Side-chain replacements in a nanobody designed against a Pseudomonas DUF218 domain-containing protein

Target sequence: MHSDSVTALVTQLFGADVLVPVDALIIMGSPHHIDEIAQAANIIIQITKPRVIIPSGYQGEAEALAHACIKRGAPAERFVLEQQARHTEENVRYSLALVNNLPGKQRVGYVCKNYASLRCRLTFERYRNGHECYGFTVNLFEEALEDFQRNPLFKQKLAGELKKVLNYSARGWIAPIPPNAAYTRADIEQLYGALAASQETLPIALR

Starting nanobody sequence: EVQLVESGGGVVQPGGSLRLSCVASRIIVRTAQMAWYRQTPGNQRDWLATIFPSGMTAYADSVKGRFTVSRDNAKNTVYLQMNSLRPEDTALYYCRDKQQGYWGQGTLVTVSS

The predicted pose of the binder on its target:
Amino acid sequence: MHSDSVTALVTQLFGADVLVPVDALIIMGSPHHIDEIAQAANIIIQITKPRVIIPSGYQGEAEALAHACIKRGAPAERFVLEQQARHTEENVRYSLALVNNLPGKQRVGYVCKNYASLRCRLTFERYRNGHECYGFTVNLFEEALEDFQRNPLFKQKLAGELKKVLNYSARGWIAPIPPNAAYTRADIEQLYGALAASQETLPIALR
Amino acid sequence: EVQLVESGGGVVQPGGSLRLSCVASRIIVRTAQMAWYRQTPGNQRDWLATIFPSGMTAYADSVKGRFTVSRDNAKNTVYLQMNSLRPEDTALYYCRDKQQGYWGQGTLVTVSS
Repeated sequence: MHSDSVTALVTQLFGADVLVPVDALIIMGSPHHIDEIAQAANIIIQITKPRVIIPSGYQGEAEALAHACIKRGAPAERFVLEQQARHTEENVRYSLALVNNLPGKQRVGYVCKNYASLRCRLTFERYRNGHECYGFTVNLFEEALEDFQRNPLFKQKLAGELKKVLNYSARGWIAPIPPNAAYTRADIEQLYGALAASQETLPIALR
Repeated sequence: EVQLVESGGGVVQPGGSLRLSCVASRIIVRTAQMAWYRQTPGNQRDWLATIFPSGMTAYADSVKGRFTVSRDNAKNTVYLQMNSLRPEDTALYYCRDKQQGYWGQGTLVTVSS
């Protein structure tokens, strides 16, 4: 696979949507990087102006995100904690259950780490129930997404996410790749192979 | 089904104090995100205060320093202590479970001379 083609496909698969107004914003939980995620989420809140903000994650992750955002000036009244989710599928399903309490179809933004955005997008597609979903990303690396090949850990995270997508899609845990998408499952398999081949120190027993 | 029952409203003079109670059933207040709101006729419900599962609190600017949200987990009850009451605090006061979306029936507070 040509290096320019690898970068273009990564940027397409893991890119963020344009920041547009939303009705609700879901912040995907993380045990780490709470302050960095909250800082990015506050910028997204200011631009997209959600009426409801749903940090999601168990073991205090949701509340920690809410407090970090509120401390930075986010409007406390708009926060509704989702506290039971243990993984991405539950983050999406339980947070959308809270959105479903709102009347009608909603514009739903979600905030996730850029390297997880493909898996998040396909998970939201499976559960969106007619809502319009918009993916927004946080970059926790020094390098921009298009420069990921300069950082072995960033490349490792992207390779790991591609493998999760291939496994989860096969098991029906996320939405299938759309038949009219500009990419196929085979493109994802080829991309994973290209990224995994450059990983000298991580044995991955996949398949 | 979740029930939230507010009480403690009444008539009080300006500068006076009241303590509102919200007794919850079929939810555990200790692990819930509970909030207080108020509503005047013809207006939307205004958020006043939230108590988070950790016990951390947040307040609207209009009541900060005068109102205090607290809870008694053994009684499964949330409180709103209202001090230095003003005529503009006259409203129907509601307790809410923010995660489940349930509301209480409200308790009326009237601040008048």

The site on the target comprised the helical residues Glu63, Ala66, His67, Ile70, Ala76, Glu77 and Leu98, and the loop residues Phe79, Val80, Leu81 and Gln83. Numbering runs sequentially along each chain, without an antibody scheme. All structures and binding outcomes here were computed, and none was measured.

In the starting nanobody, the Thr31 backbone in CDR1 hydrogen-bonded to target Gln83, and Gln33 to the backbone of target Phe79 and Leu81. Framework Trp47 lay against target Ala76 and Glu77. In CDR2, Phe52 packed against target Glu63, Ile70 and Leu81, Pro53 against Leu81, and Met56 against His67, while Ser54 bonded to Glu63 through both backbone and side chain. Lys98 in CDR3 hydrogen-bonded to the backbone of target Glu77 and Phe79. Each candidate was made from the best design so far and compared with it.

The first candidate carried Met56Phe in CDR2, and computed binding went up. Methionine had reached only target His67, whereas phenylalanine covered Ile70 as well. The broad, rigid ring probably suited a surface formed by an imidazole and an aliphatic side chain. Although nanobody Lys98 lost its bond to target Phe79, the replacement was kept.

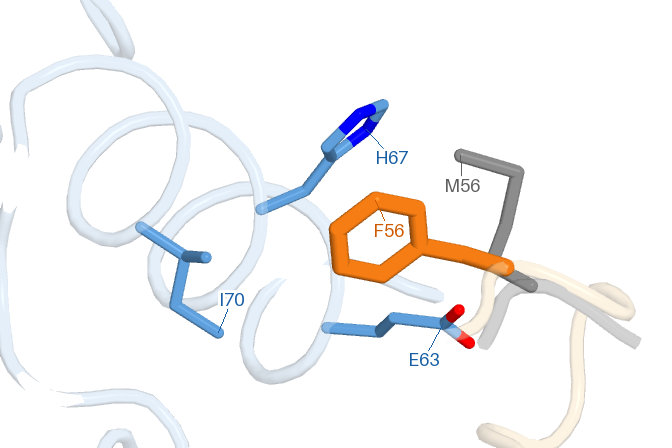
Met56Phe beside target Glu63, His67 and Ile70, with the old side chain in gray, the new one in orange and target residues in blue. Dashes in these pictures mark polar contacts in a single prediction; only those that persist from model to model count as bonds in the text.

With Phe56Leu, the next candidate came out behind in the prediction. Leucine still rested on target His67 but no longer on Ile70. Hydrophobic character alone seemed insufficient without the reach of the ring, and Phe56 stayed.

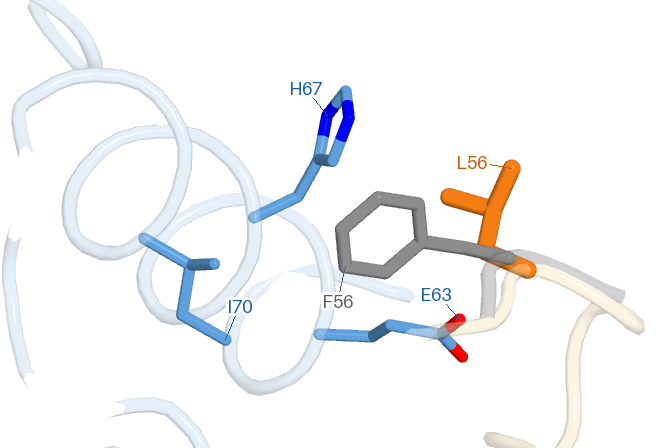
Phe56Leu beside target Glu63, His67 and Ile70.

Pro53Val, also in CDR2, lowered computed binding. Valine offered a backbone NH, which proline lacks, and the position gained a backbone hydrogen bond to target Glu63. However, the packing on target Leu81 disappeared, as did the bond from nanobody Thr31 to target Gln83. Proline may have held the loop in a shape that served both contacts, and it was retained.

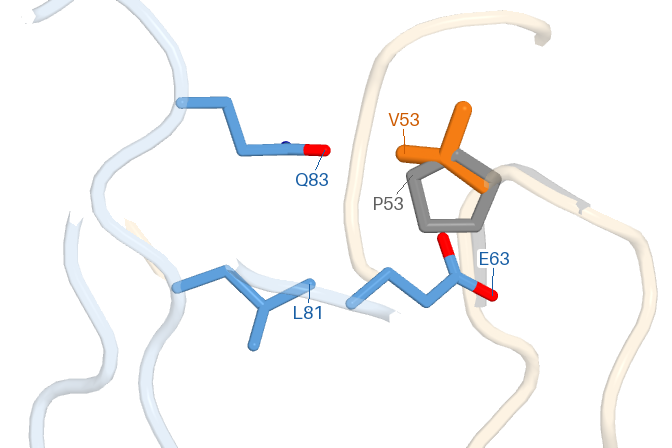
Pro53Val beside target Glu63, Leu81 and Gln83.

In CDR3, Lys98Met came out ahead in the prediction. Lysine had still been bonded to the backbone of target Glu77, while methionine only grazed Glu77, Phe79 and Val80. These contacts did not explain the gain, though a neutral chain may have been cheaper to shield from water than a charged one. The best design so far now held Phe56 and Met98.

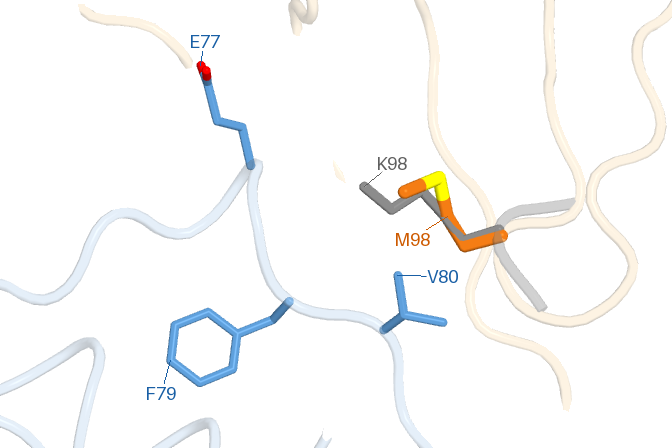
Lys98Met beside target Glu77, Phe79 and Val80.

Thr31Val in CDR1 left computed binding essentially unchanged. The hydrogen bond to target Gln83 came from the backbone, so it survived the exchange of a hydroxyl for a methyl group. With nothing gained, Thr31 remained.

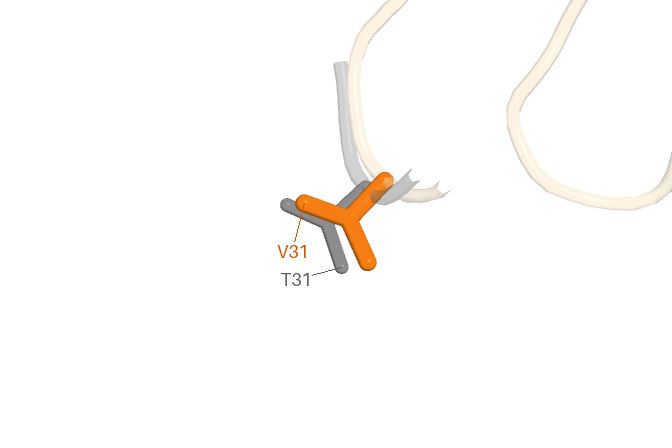
Thr31Val, with no target residue near enough to be drawn.

When Phe56Arg was tried, computed binding fell sharply. Arginine kept the packing on target His67 and lost that on Ile70. Leucine had done the same at less cost, which suggested an added penalty for placing a flexible, charged group on this partly nonpolar patch. The candidate was discarded.

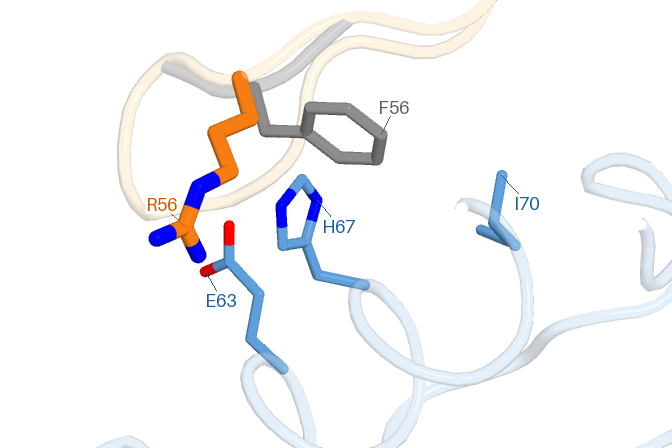
Phe56Arg beside target Glu63, His67 and Ile70.

Ser54Asn in CDR2 came out behind in the prediction. Serine's hydrogen bonds to target Glu63 gave way to simple packing. Elsewhere, nanobody Pro53 gained contact with Glu63 and Gln99 bonded to target Gln83, but Phe52 lost Glu63 and Thr31 lost Gln83. The larger side chain appeared to have shifted the loops unfavorably, and it was not kept.

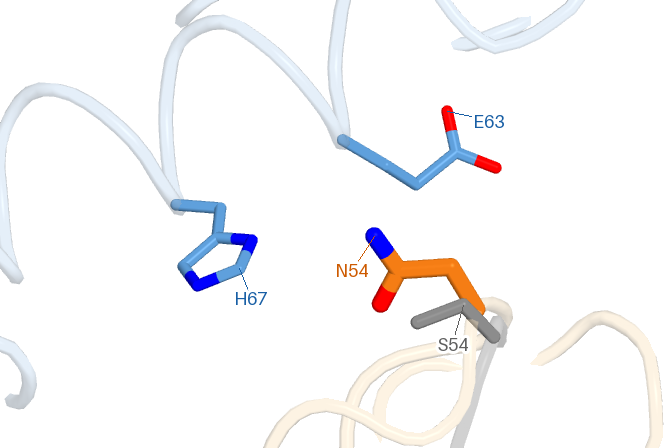
Ser54Asn beside target Glu63 and His67.

One candidate combined Gln33Tyr in CDR1 with Gln99Arg in CDR3, and computed binding went down steeply. Tyrosine packed on target Leu81 and bonded to its backbone, but the bond to Phe79 was gone. Gln99 had brushed target Val80, Leu81, Gln83 and Leu98, whereas arginine brushed only Gln83. Nanobody Thr31 also lost target Gln83, and Pro53 lost Leu81. The damage could not be assigned to either replacement alone, and both were dropped.

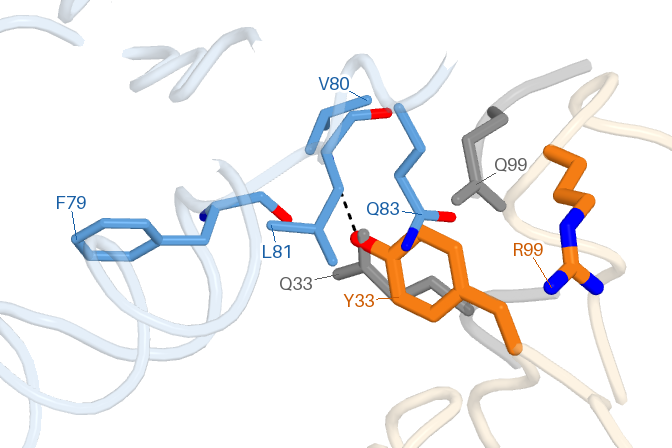
Gln33Tyr and Gln99Arg beside target Phe79, Val80, Leu81 and Gln83.

Phe56Ser sent computed binding down. The small hydroxyl side chain hydrogen-bonded to target Glu63 and His67, and nanobody Phe52 gained packing on His67, but position 56 no longer covered His67 and Ile70. Polar bonds, which must compete with water, probably could not repay the lost nonpolar contact. Phenylalanine again stayed.

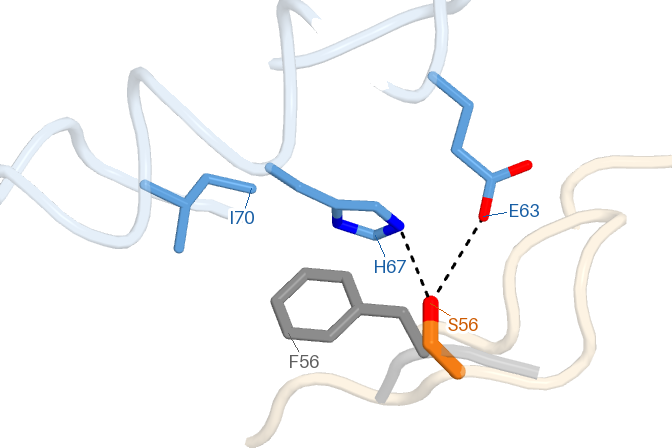
Phe56Ser beside target Glu63, His67 and Ile70.

The CDR2 pair Phe52Gly and Pro53Ile came out far behind in the prediction, and the nanobody could not be placed reliably on the target. The original residues had together covered target Glu63, Ile70 and Leu81. Removing the aromatic ring and the proline may have both hollowed out the interface and loosened the loop, although their effects were not separated. Neither replacement was carried forward.

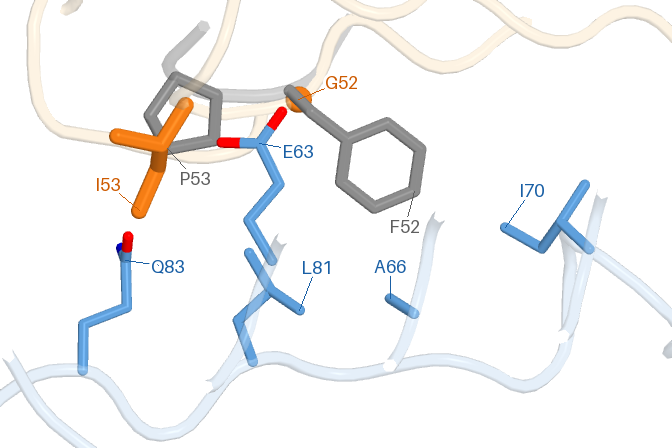
Phe52Gly and Pro53Ile, laid onto the earlier design's pose, beside target Glu63, Ala66, Ile70, Leu81 and Gln83.

Phe56Leu was then made in the design containing Met98, and computed binding went down. As before, leucine touched target His67 and missed Ile70. The preference for phenylalanine thus held with either lysine or methionine at nanobody position 98.

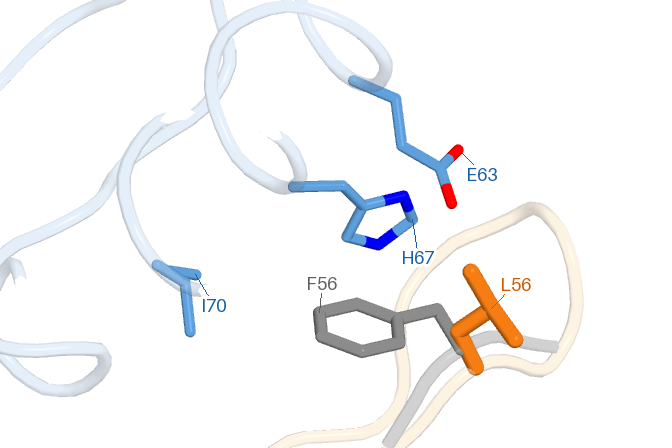
Phe56Leu in the Met98 design, beside target Glu63, His67 and Ile70.

Ile28Ser in CDR1 together with Ser54Gly in CDR2 raised computed binding. Position 28 made no consistent target contact before or after. Glycine gave up serine's side-chain bond to target Glu63 but preserved the backbone bond. It may have let the turn settle more comfortably, or Ser28 may have acted indirectly, but the contacts did not show which replacement mattered. Both joined the best design so far.

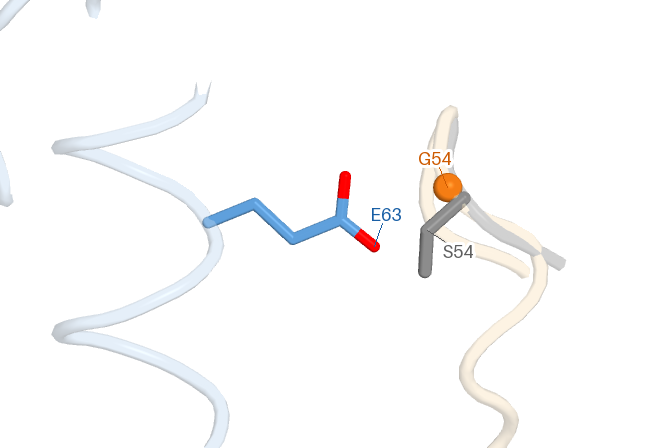
Ser54Gly beside target Glu63.

With Gln33Met in CDR1, the candidate fell far behind in the prediction, and no dependable binding arrangement emerged. Methionine is close to glutamine in size but lacks the amide that had bonded to the backbone of target Phe79 and Leu81. This single replacement suggested that those bonds anchored the nanobody, and Gln33 was retained.

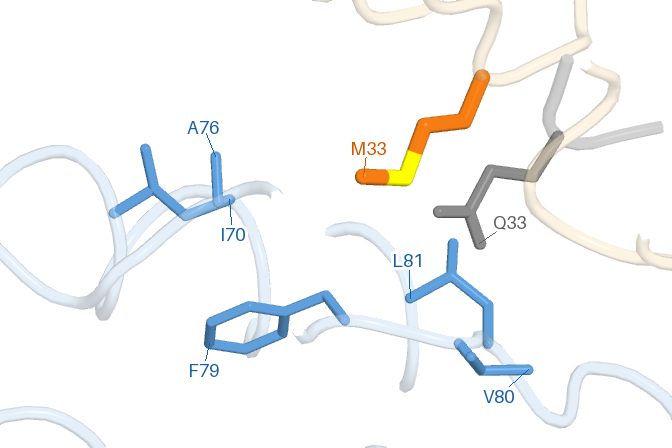
Gln33Met beside target Ile70, Ala76, Phe79, Val80 and Leu81.

Pro53Met and Gly54Arg, made together in CDR2, brought computed binding down. Methionine packed on target Gln83 and made a backbone bond to Glu63, but lacked proline's contact with Leu81. Arginine kept the backbone bond to Glu63 and packed on target Gly60 and Glu63. The added contacts brought no net benefit, and the pair was set aside. The loss of Leu81 echoed Pro53Val, though arginine could also have been responsible.

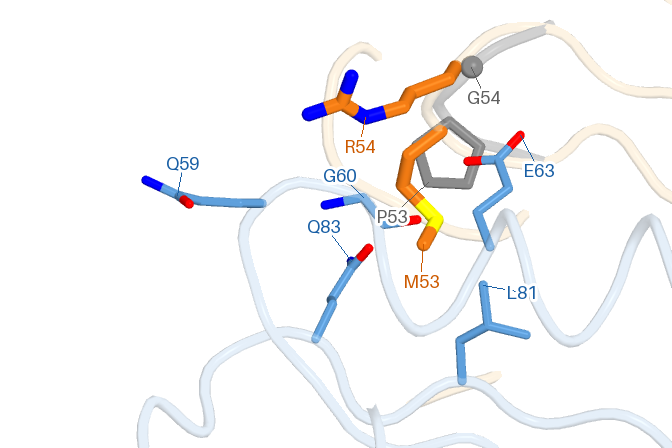
Pro53Met and Gly54Arg beside target Gln59, Gly60, Glu63, Leu81 and Gln83.

After Phe52Ile in CDR2, computed binding dropped a long way, leaving the nanobody's placement uncertain. Phenylalanine had spanned target Glu63, Ile70 and Leu81, which a shorter, branched side chain presumably could not do. Since Pro53 was intact here, losing the ring was enough by itself to unsettle the modelled complex. Phe52 stayed.

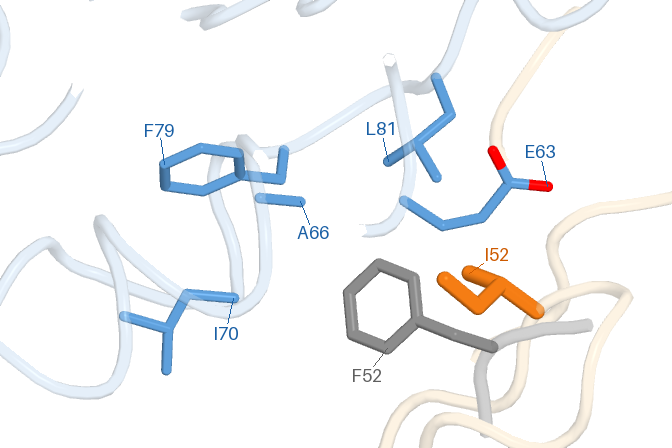
Phe52Ile beside target Glu63, Ala66, Ile70, Phe79 and Leu81.

Met98Tyr in CDR3 came out behind in the prediction. Tyrosine packed on target Val80, in place of methionine's light contact with Glu77, Phe79 and Val80. Firmer contact with Val80 did not help, perhaps because a bulky, rigid ring fitted this space less well than a flexible chain. Methionine was kept.

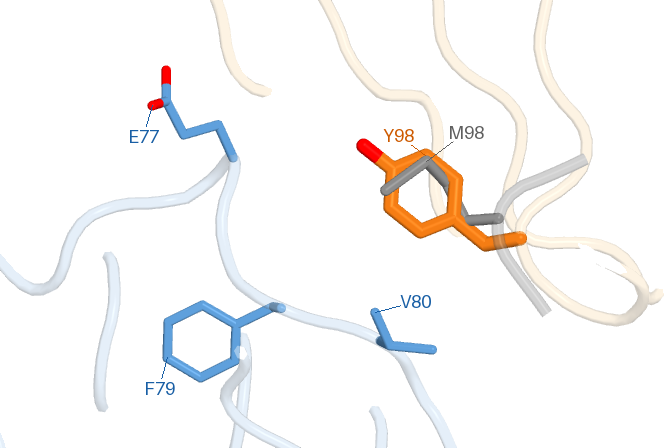
Met98Tyr beside target Glu77, Phe79 and Val80.

The best design overall carried Ile28Ser, Ser54Gly, Met56Phe and Lys98Met. It came out far ahead of the starting nanobody in the prediction, with a confidently modelled interface.

Final nanobody sequence: EVQLVESGGGVVQPGGSLRLSCVASRISVRTAQMAWYRQTPGNQRDWLATIFPGGFTAYADSVKGRFTVSRDNAKNTVYLQMNSLRPEDTALYYCRDMQQGYWGQGTLVTVSS

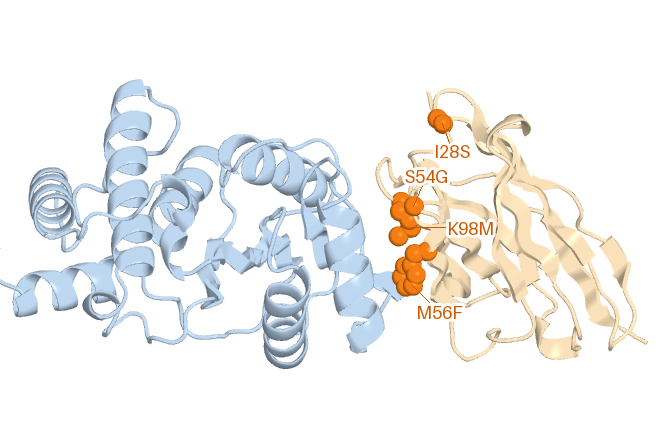
The whole final complex, with the target in pale blue, the nanobody in pale orange and the side chains that differ from the start as orange spheres.

For this target, the predictions favored a binder built around Gln33, Phe52 and Phe56. Position 33 called for an amide able to bond to the backbone of target Phe79 and Leu81. Position 52 called for an aromatic ring across target Glu63, Ile70 and Leu81, and position 56 for another over His67 and Ile70. Supporting these were proline at 53 against target Leu81, a small residue at 54 with its backbone bonded to Glu63, and a neutral, flexible side chain at 98. Position 31 reached target Gln83 through its backbone and accepted threonine or valine. Nanobody Trp47 remained against target Ala76 and Glu77 but was never varied.

The predictions argued most strongly against removing the amide at binder position 33 or the ring at 52, and against arginine at 56. They also disfavored leucine or serine at 56, replacing Pro53, enlarging position 54 and placing tyrosine at 98. New hydrogen bonds did not make up, in computed binding, for lost packing on target Ile70 or Leu81.